Researcher: The target is a bacterial ABM domain-containing protein: MEKVIVRYKLKPGKAAENEQLIKAVYQQLHREGMEGLSYATYKLDDGLTFMHIANYSGEGKAPLPDIEAFKAFQAGMQDRCDELPVVYHVTEIGSYNLRYDYSGSSVESDNN

The starting design is a 75-residue minibinder: SEEERRRRFRKAFDEMEELFEEFEDGELTEEELLERFEELLENNGVSPEERRQMRNFLEFMLEGHKMFHGSRSRQ

The two are predicted to dock like this:
């Protein structure tokens, strides 16, 4: 199981564009389904620094090879950033109630 | 000059992105990508700080590739 954290900081005025690109990534991930990947993105309170946290298995097949929304997100990264991405390979020391695989708006109760 | 430094960095960065596309297309192994990348850094005369930034960005692109492709990791 690989866990990475990516941090970058945008130029002033680029947050809306970056968030739009990120939302498209999550829309595609939710639509197509992606096993073996946990992925979350956070915007820090300065409004410009972003952190992406990914867990993925180095074993088994990766999900879809062409996540077009992710390629679009990556393509403009140099031009959007004041501080380019840095990858941290991290070891999880602990966790508690950490699960982001669900949107509450679409859950249907099974009466059966 | 600052203009020359910026021009060299932009050129090197563009070359790195082209090289990564070759890797994604299967034209290069990861080992060949990293070897060609180091040659690229030397050939373009980028500063030590710029080299660090480009290495970090290449790693970012590689992690994105591994995250969605997963198999045959080339750590």
């Amino acid at each position: 199981m690989e866990k990475v954290i990516v941090r970058y900081k945008l130029k002033p005025g680029k947050a809306a564009e970056n968030e739009q690109l990120i939302k498209a990534v999550y829309q595609q991930l939710h639509r197509e389904g992606m096993e073996g990947l946990s992925y979350a993105t956070y915007k820090l309170d300065d409004g410009l620094t972003f952190m992406h946290i990914a867990n993925y298995s180095g074993e088994g097949k990766a999900p879809l090879p062409d996540i077009e929304a992710f390629k679009a997100f990556q393509a403009g990264m140099q031009d959007r950033c004041d501080e380019l991405p840095v990858v941290y390979h991290v070891t999880e020391i602990g966790s508690y109630n950490l699960r982001y695989d669900y949107s509450g708006s679409s859950v249907e109760s099974d009466n059966n | 000059s600052e203009e020359e430094r910026r021009r060299r960095f932009r050129k090197a960065f563009d070359e790195m992105e082209e090289l990564f596309e070759e890797f994604e297309d299967g034209e290069l192994t990861e080992e060949e990508l990293l070897e060609r990348f180091e040659e690229l850094l030397e050939n373009n005369g980028v500063s030590p700080e710029e080299r660090r930034q480009m290495r970090n960005f290449l790693e970012f692109m590689l992690e994105g590739h591994k995250m969605f492709h997963g198999s045959r990791s080339r750590q």

Where do they meet?

Modeller: Mainly along the binder's third helix, which lies across target strand residues including V6, Y56 and V87, and helical residues including F70 and M77. All structures and binding effects here are computed, not measured.

Researcher: The first round is K66F. The binder's K66 rests against target Y56.

Modeller: Predicted binding is sharply reduced, and no reliable pose emerges. The position may need a flexible or charged side chain.

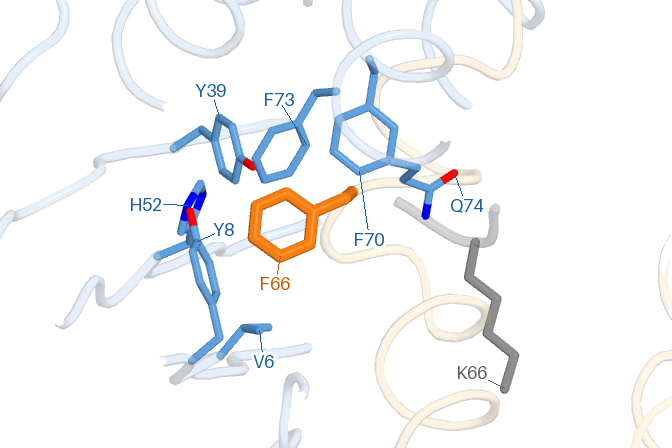
K66F overlaid on the earlier pose near target Y39 and F70, with the old side chain gray, the new one orange and target residues blue. Throughout, dashed lines are the polar contacts of just the one model drawn; a bond that most other predictions lack is treated as absent in the text.

Researcher: What about F57Y+M61L? F57 contacts target M77 and P85, while M61 grazes target Q74.

Modeller: The pair outperforms in silico and becomes the baseline. Y57 keeps those contacts and adds target L84, while L61 still only brushes Q74. Broader packing may help, but neither swap can be credited alone.

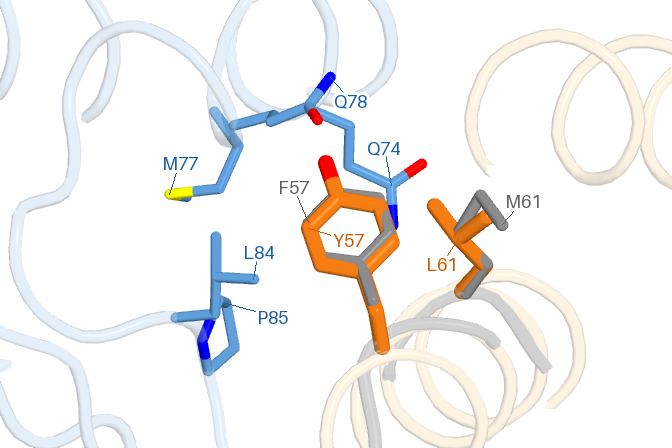
F57Y+M61L beside target Q74, M77, L84 and P85.

Researcher: And E59N? The binder's E59 lies against target V87 and hydrogen-bonds to target H89.

Modeller: It is predicted to be damaging, so E59 stays. Asparagine hardly reaches V87 and loses the hydrogen bond, probably because it is shorter. Binder F68 also loses target L29.

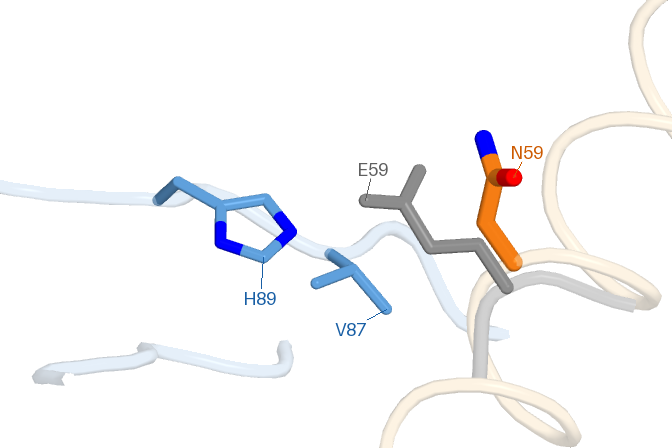
E59N beside target V87 and H89.

Researcher: F60W changes a ring nestled among target V6, Q74, M77 and P85.

Modeller: Predicted binding is improved, and this is the new baseline. Tryptophan retains those neighbours and adds target F73 and V87, although binder F68 loses target L29. The larger ring likely fills this mostly hydrophobic pocket better.

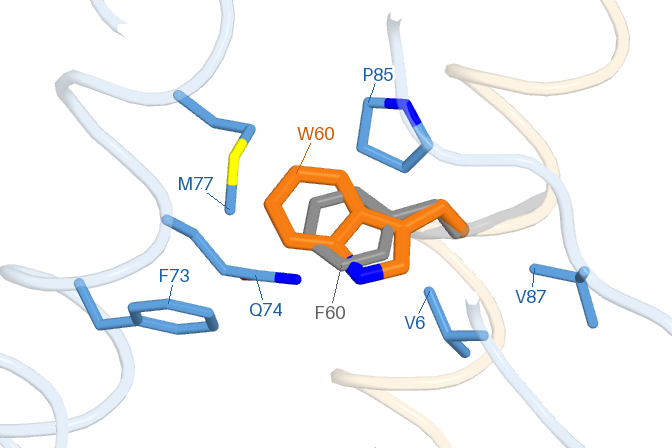
F60W among target V6, F73, Q74, M77, P85 and V87.

Researcher: How does F68K fare? F68 sits against target L37, I67 and F70.

Modeller: It is far less likely to bind, by the model, and has no dependable pose. Burying a charge in that greasy patch is presumably costly.

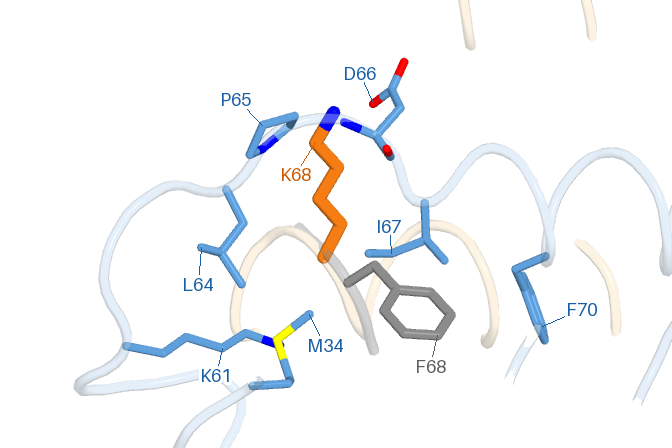
F68K overlaid on the earlier pose near target M34, I67 and F70.

Researcher: E17V is in the binder's first helix, where E17 just brushes target Q78.

Modeller: Predicted binding is essentially unchanged, so the baseline stands. Valine makes no lasting target contact. Elsewhere, binder E63 gains a hydrogen bond to target H89, and binder H69 loses one to target D66. Position 17 seems peripheral.

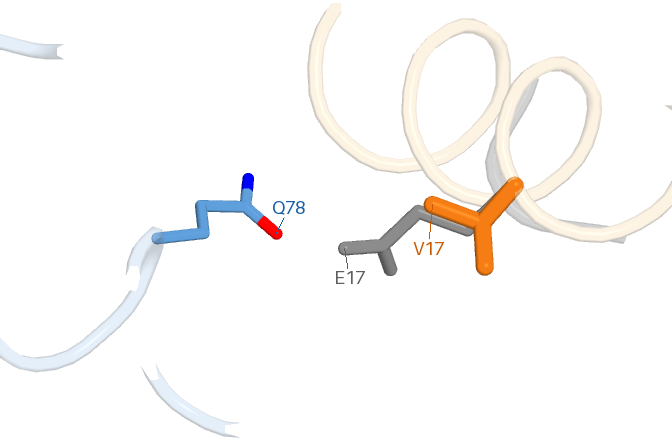
E17V near target Q78.

Researcher: What happens with L61N? L61 has only a glancing contact with target Q74.

Modeller: It underperforms badly in silico, with no trustworthy pose. So light a contact doesn't explain that. Leucine may support the binder's own fold, and asparagine is a poor helix former.

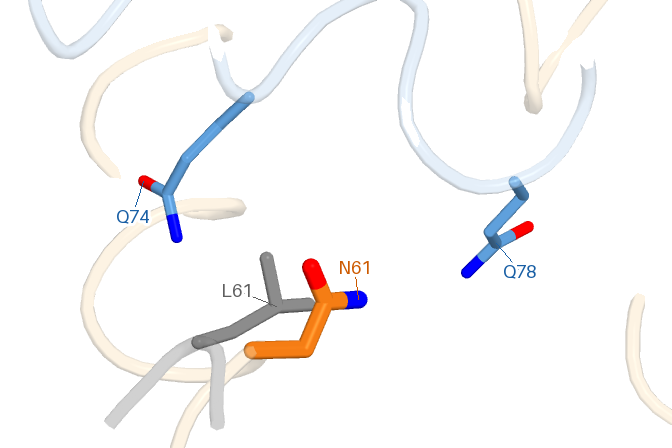
L61N near target Q74 and Q78.

Researcher: In E63V, the binder's glutamate touches target V4 and hydrogen-bonds to target Y56.

Modeller: The swap is predicted to be advantageous and joins the baseline. Valine packs against target V4, Y56 and V87, while binder M67 trades target F70 for A54. Nonpolar packing on these strands apparently outweighs the lost hydrogen bond.

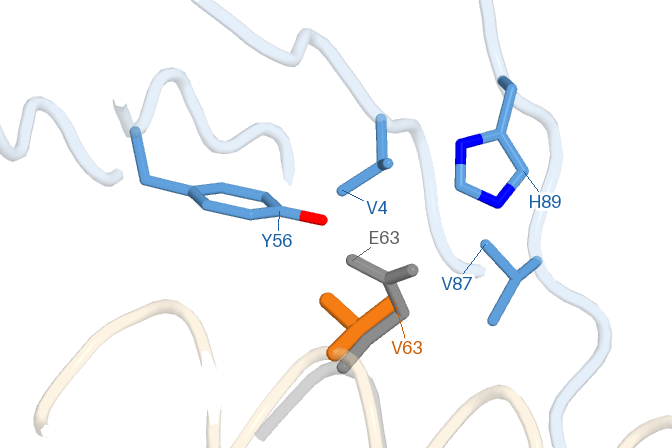
E63V beside target V4, Y56, V87 and H89.

Researcher: And E17K? In this baseline, E17 has no consistent target contact.

Modeller: It is predicted to be tolerated, without a gain, and is not kept. Lysine hydrogen-bonds to target Q78, which binder Y57 now also leans on. An exposed bond probably adds little when water competes for it.

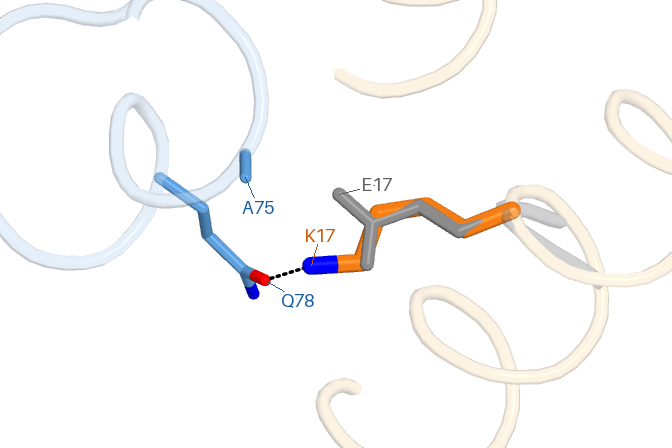
E17K near target A75 and Q78.

Researcher: H69F alters the loop after the third helix, where H69 touches and hydrogen-bonds to target D66.

Modeller: It performs about as well in silico, so H69 remains. Phenylalanine lies against target D66 and K71. The D66 hydrogen bond goes, as do those from binder Y57 and S71 to the backbones of target Q78 and G58. New packing may offset the losses.

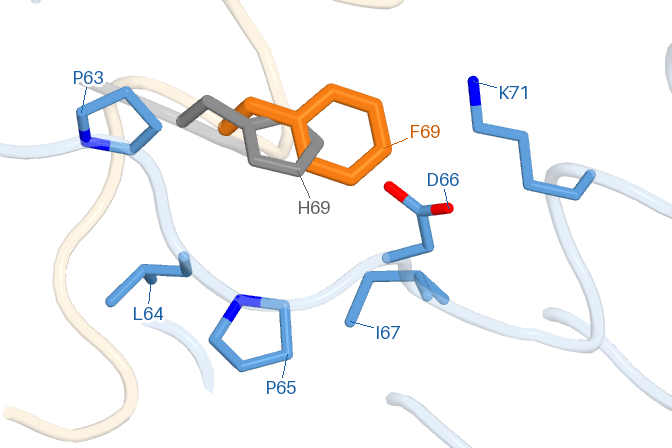
H69F near target D66 and K71.

Researcher: What of F68L? F68 now contacts target L29, M34, L37, I67 and F70.

Modeller: Predicted binding holds level, and the baseline keeps F68. Leucine reaches just I67 and F70, and the pose shifts. The binder's tail exchanges its bond to target G58 for backbone bonds to target E32 and E35. A smaller hydrophobic residue seems workable, perhaps thanks to that rearrangement.

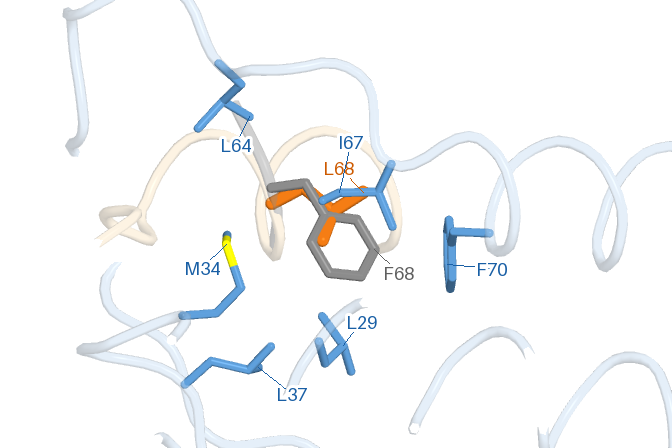
F68L among target L29, M34, L37, I67 and F70.

Researcher: G64W replaces a binder glycine in faint contact with target F70 and Q74.

Modeller: The swap is predicted to be severely damaging. Tryptophan presses on F70 and binder L61 meets Q74, but the hydrogen bonds to the backbones of target Q78 and G58 disappear. The bulk probably keeps the helix from seating closely.

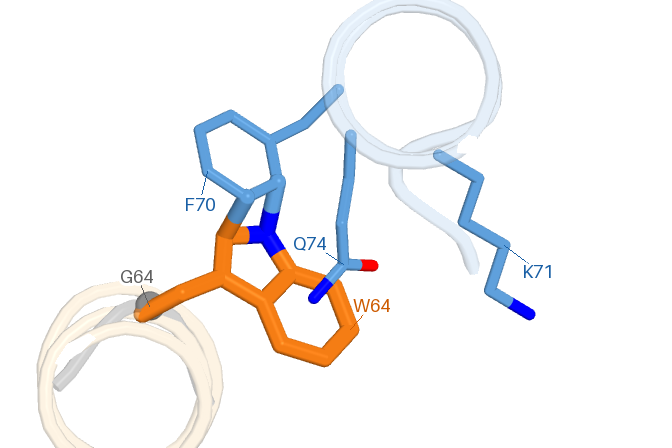
G64W near target F70, K71 and Q74.

Researcher: And G64F, at that same glycine beside target F70 and Q74?

Modeller: It underperforms in silico, though less drastically. The ring again meets F70 and L61 meets Q74, but of those two backbone bonds only the one to Q78 is lost. This fits crowding that grows with size, and glycine stays.

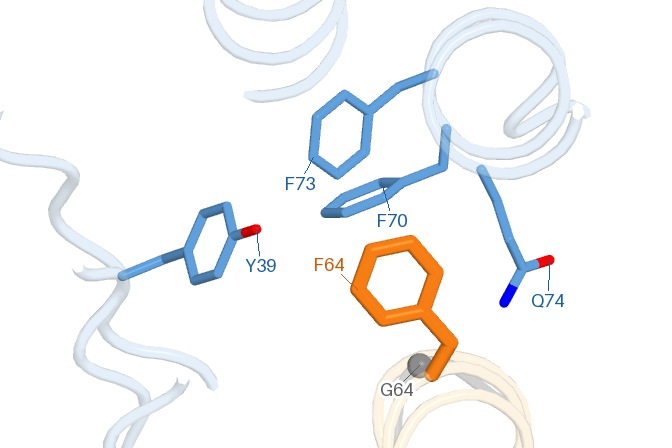
G64F near target Y39, F70, F73 and Q74.

Researcher: F68Y adds a hydroxyl to the ring in the target's L29, M34, L37, I67 and F70 patch.

Modeller: Predicted binding falls steeply. Tyrosine retains only F70, and binder Y57 loses its bond to target Q78. Together with lysine and leucine, this suggests the patch rejects polar groups.

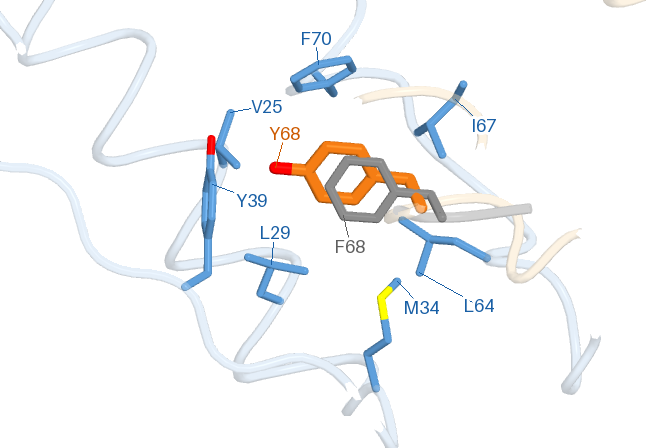
F68Y near target L29, M34, I67 and F70.

Researcher: How about V63S? V63 nestles against target V4, Y56 and V87.

Modeller: By the model, it is much less likely to bind, and no convincing pose forms. Serine probably lacks the nonpolar surface that valine, and even glutamate's stem, can offer.

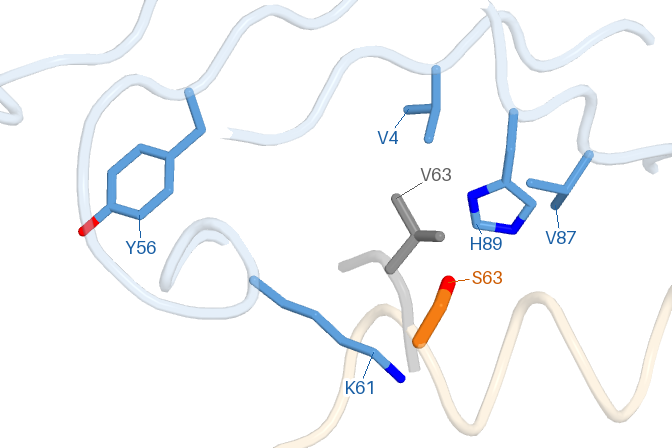
V63S near target V4, Y56 and V87.

Researcher: R74Y is in the binder's tail, where R74 forms a salt bridge with the target's E59.

Modeller: Predicted binding hardly moves, and the swap is not adopted. Tyrosine settles against target A62 and P63 instead, so the salt bridge looks replaceable.

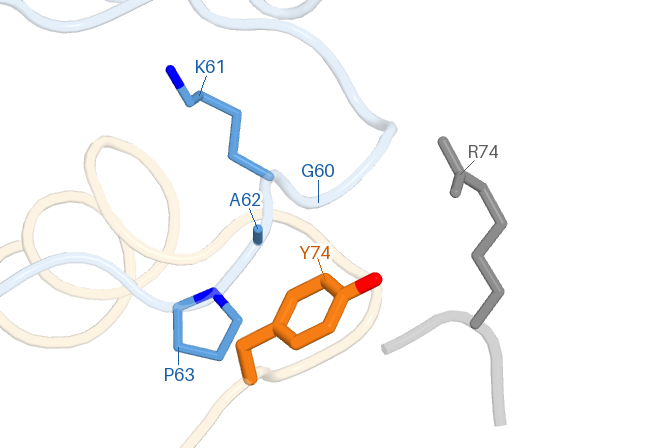
R74Y near target A62 and P63, with the old binder overlaid on the new pose.

Researcher: And N56R? The binder's N56 rests on target V86.

Modeller: Predicted binding is reduced, so N56 stays. Arginine still touches V86. Binder M67 gains target F70, but binder V63 loses target V4, and the G58 backbone bond goes. The longer side chain may nudge the helix, though the contacts leave the cause unclear.

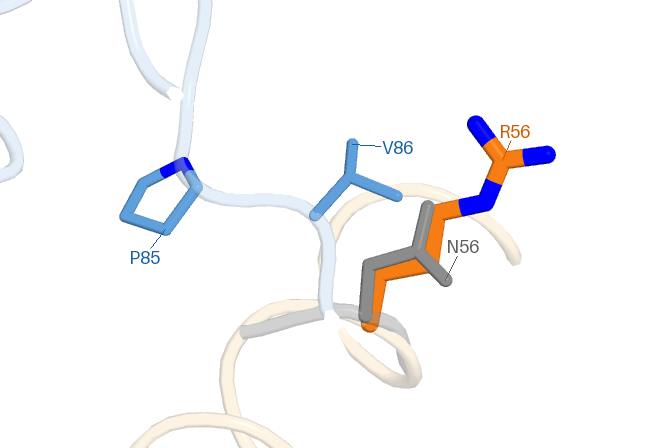
N56R beside target P85 and V86.

Researcher: Which design comes out best?

Modeller: The one carrying F57Y+M61L+F60W+E63V, which far outperforms the start in silico and has a confidently predicted interface: SEEERRRRFRKAFDEMEELFEEFEDGELTEEELLERFEELLENNGVSPEERRQMRNYLEWLLVGHKMFHGSRSRQ

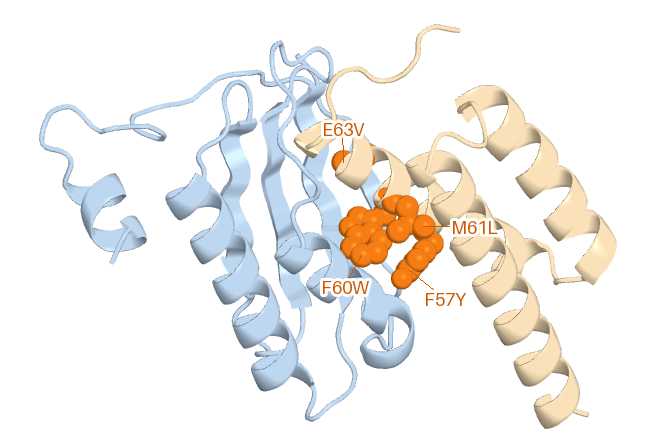
The whole final complex, with the target pale blue, the binder pale orange and side chains that differ from the start as orange spheres.

Researcher: What does this target want from a binder?

Modeller: The predictions favor a closely seated helix with a hydrophobic face. That means tryptophan at binder position 60 for the pocket around target V6, F73 and M77, valine at 63 against target V4, Y56 and V87, and phenylalanine or leucine at 68 by target I67 and F70. Binder Y57 and M67 extend that face, though neither is tested alone.

Around it, they favor binder N56, E59 reaching target H89, L61, K66 and a glycine at 64. Binder positions 17, 69 and 74 appear forgiving. The changes to avoid are large rings at 64, phenylalanine at 66, arginine at 56, asparagine at 59 or 61, serine at 63, and a charge or hydroxyl at 68.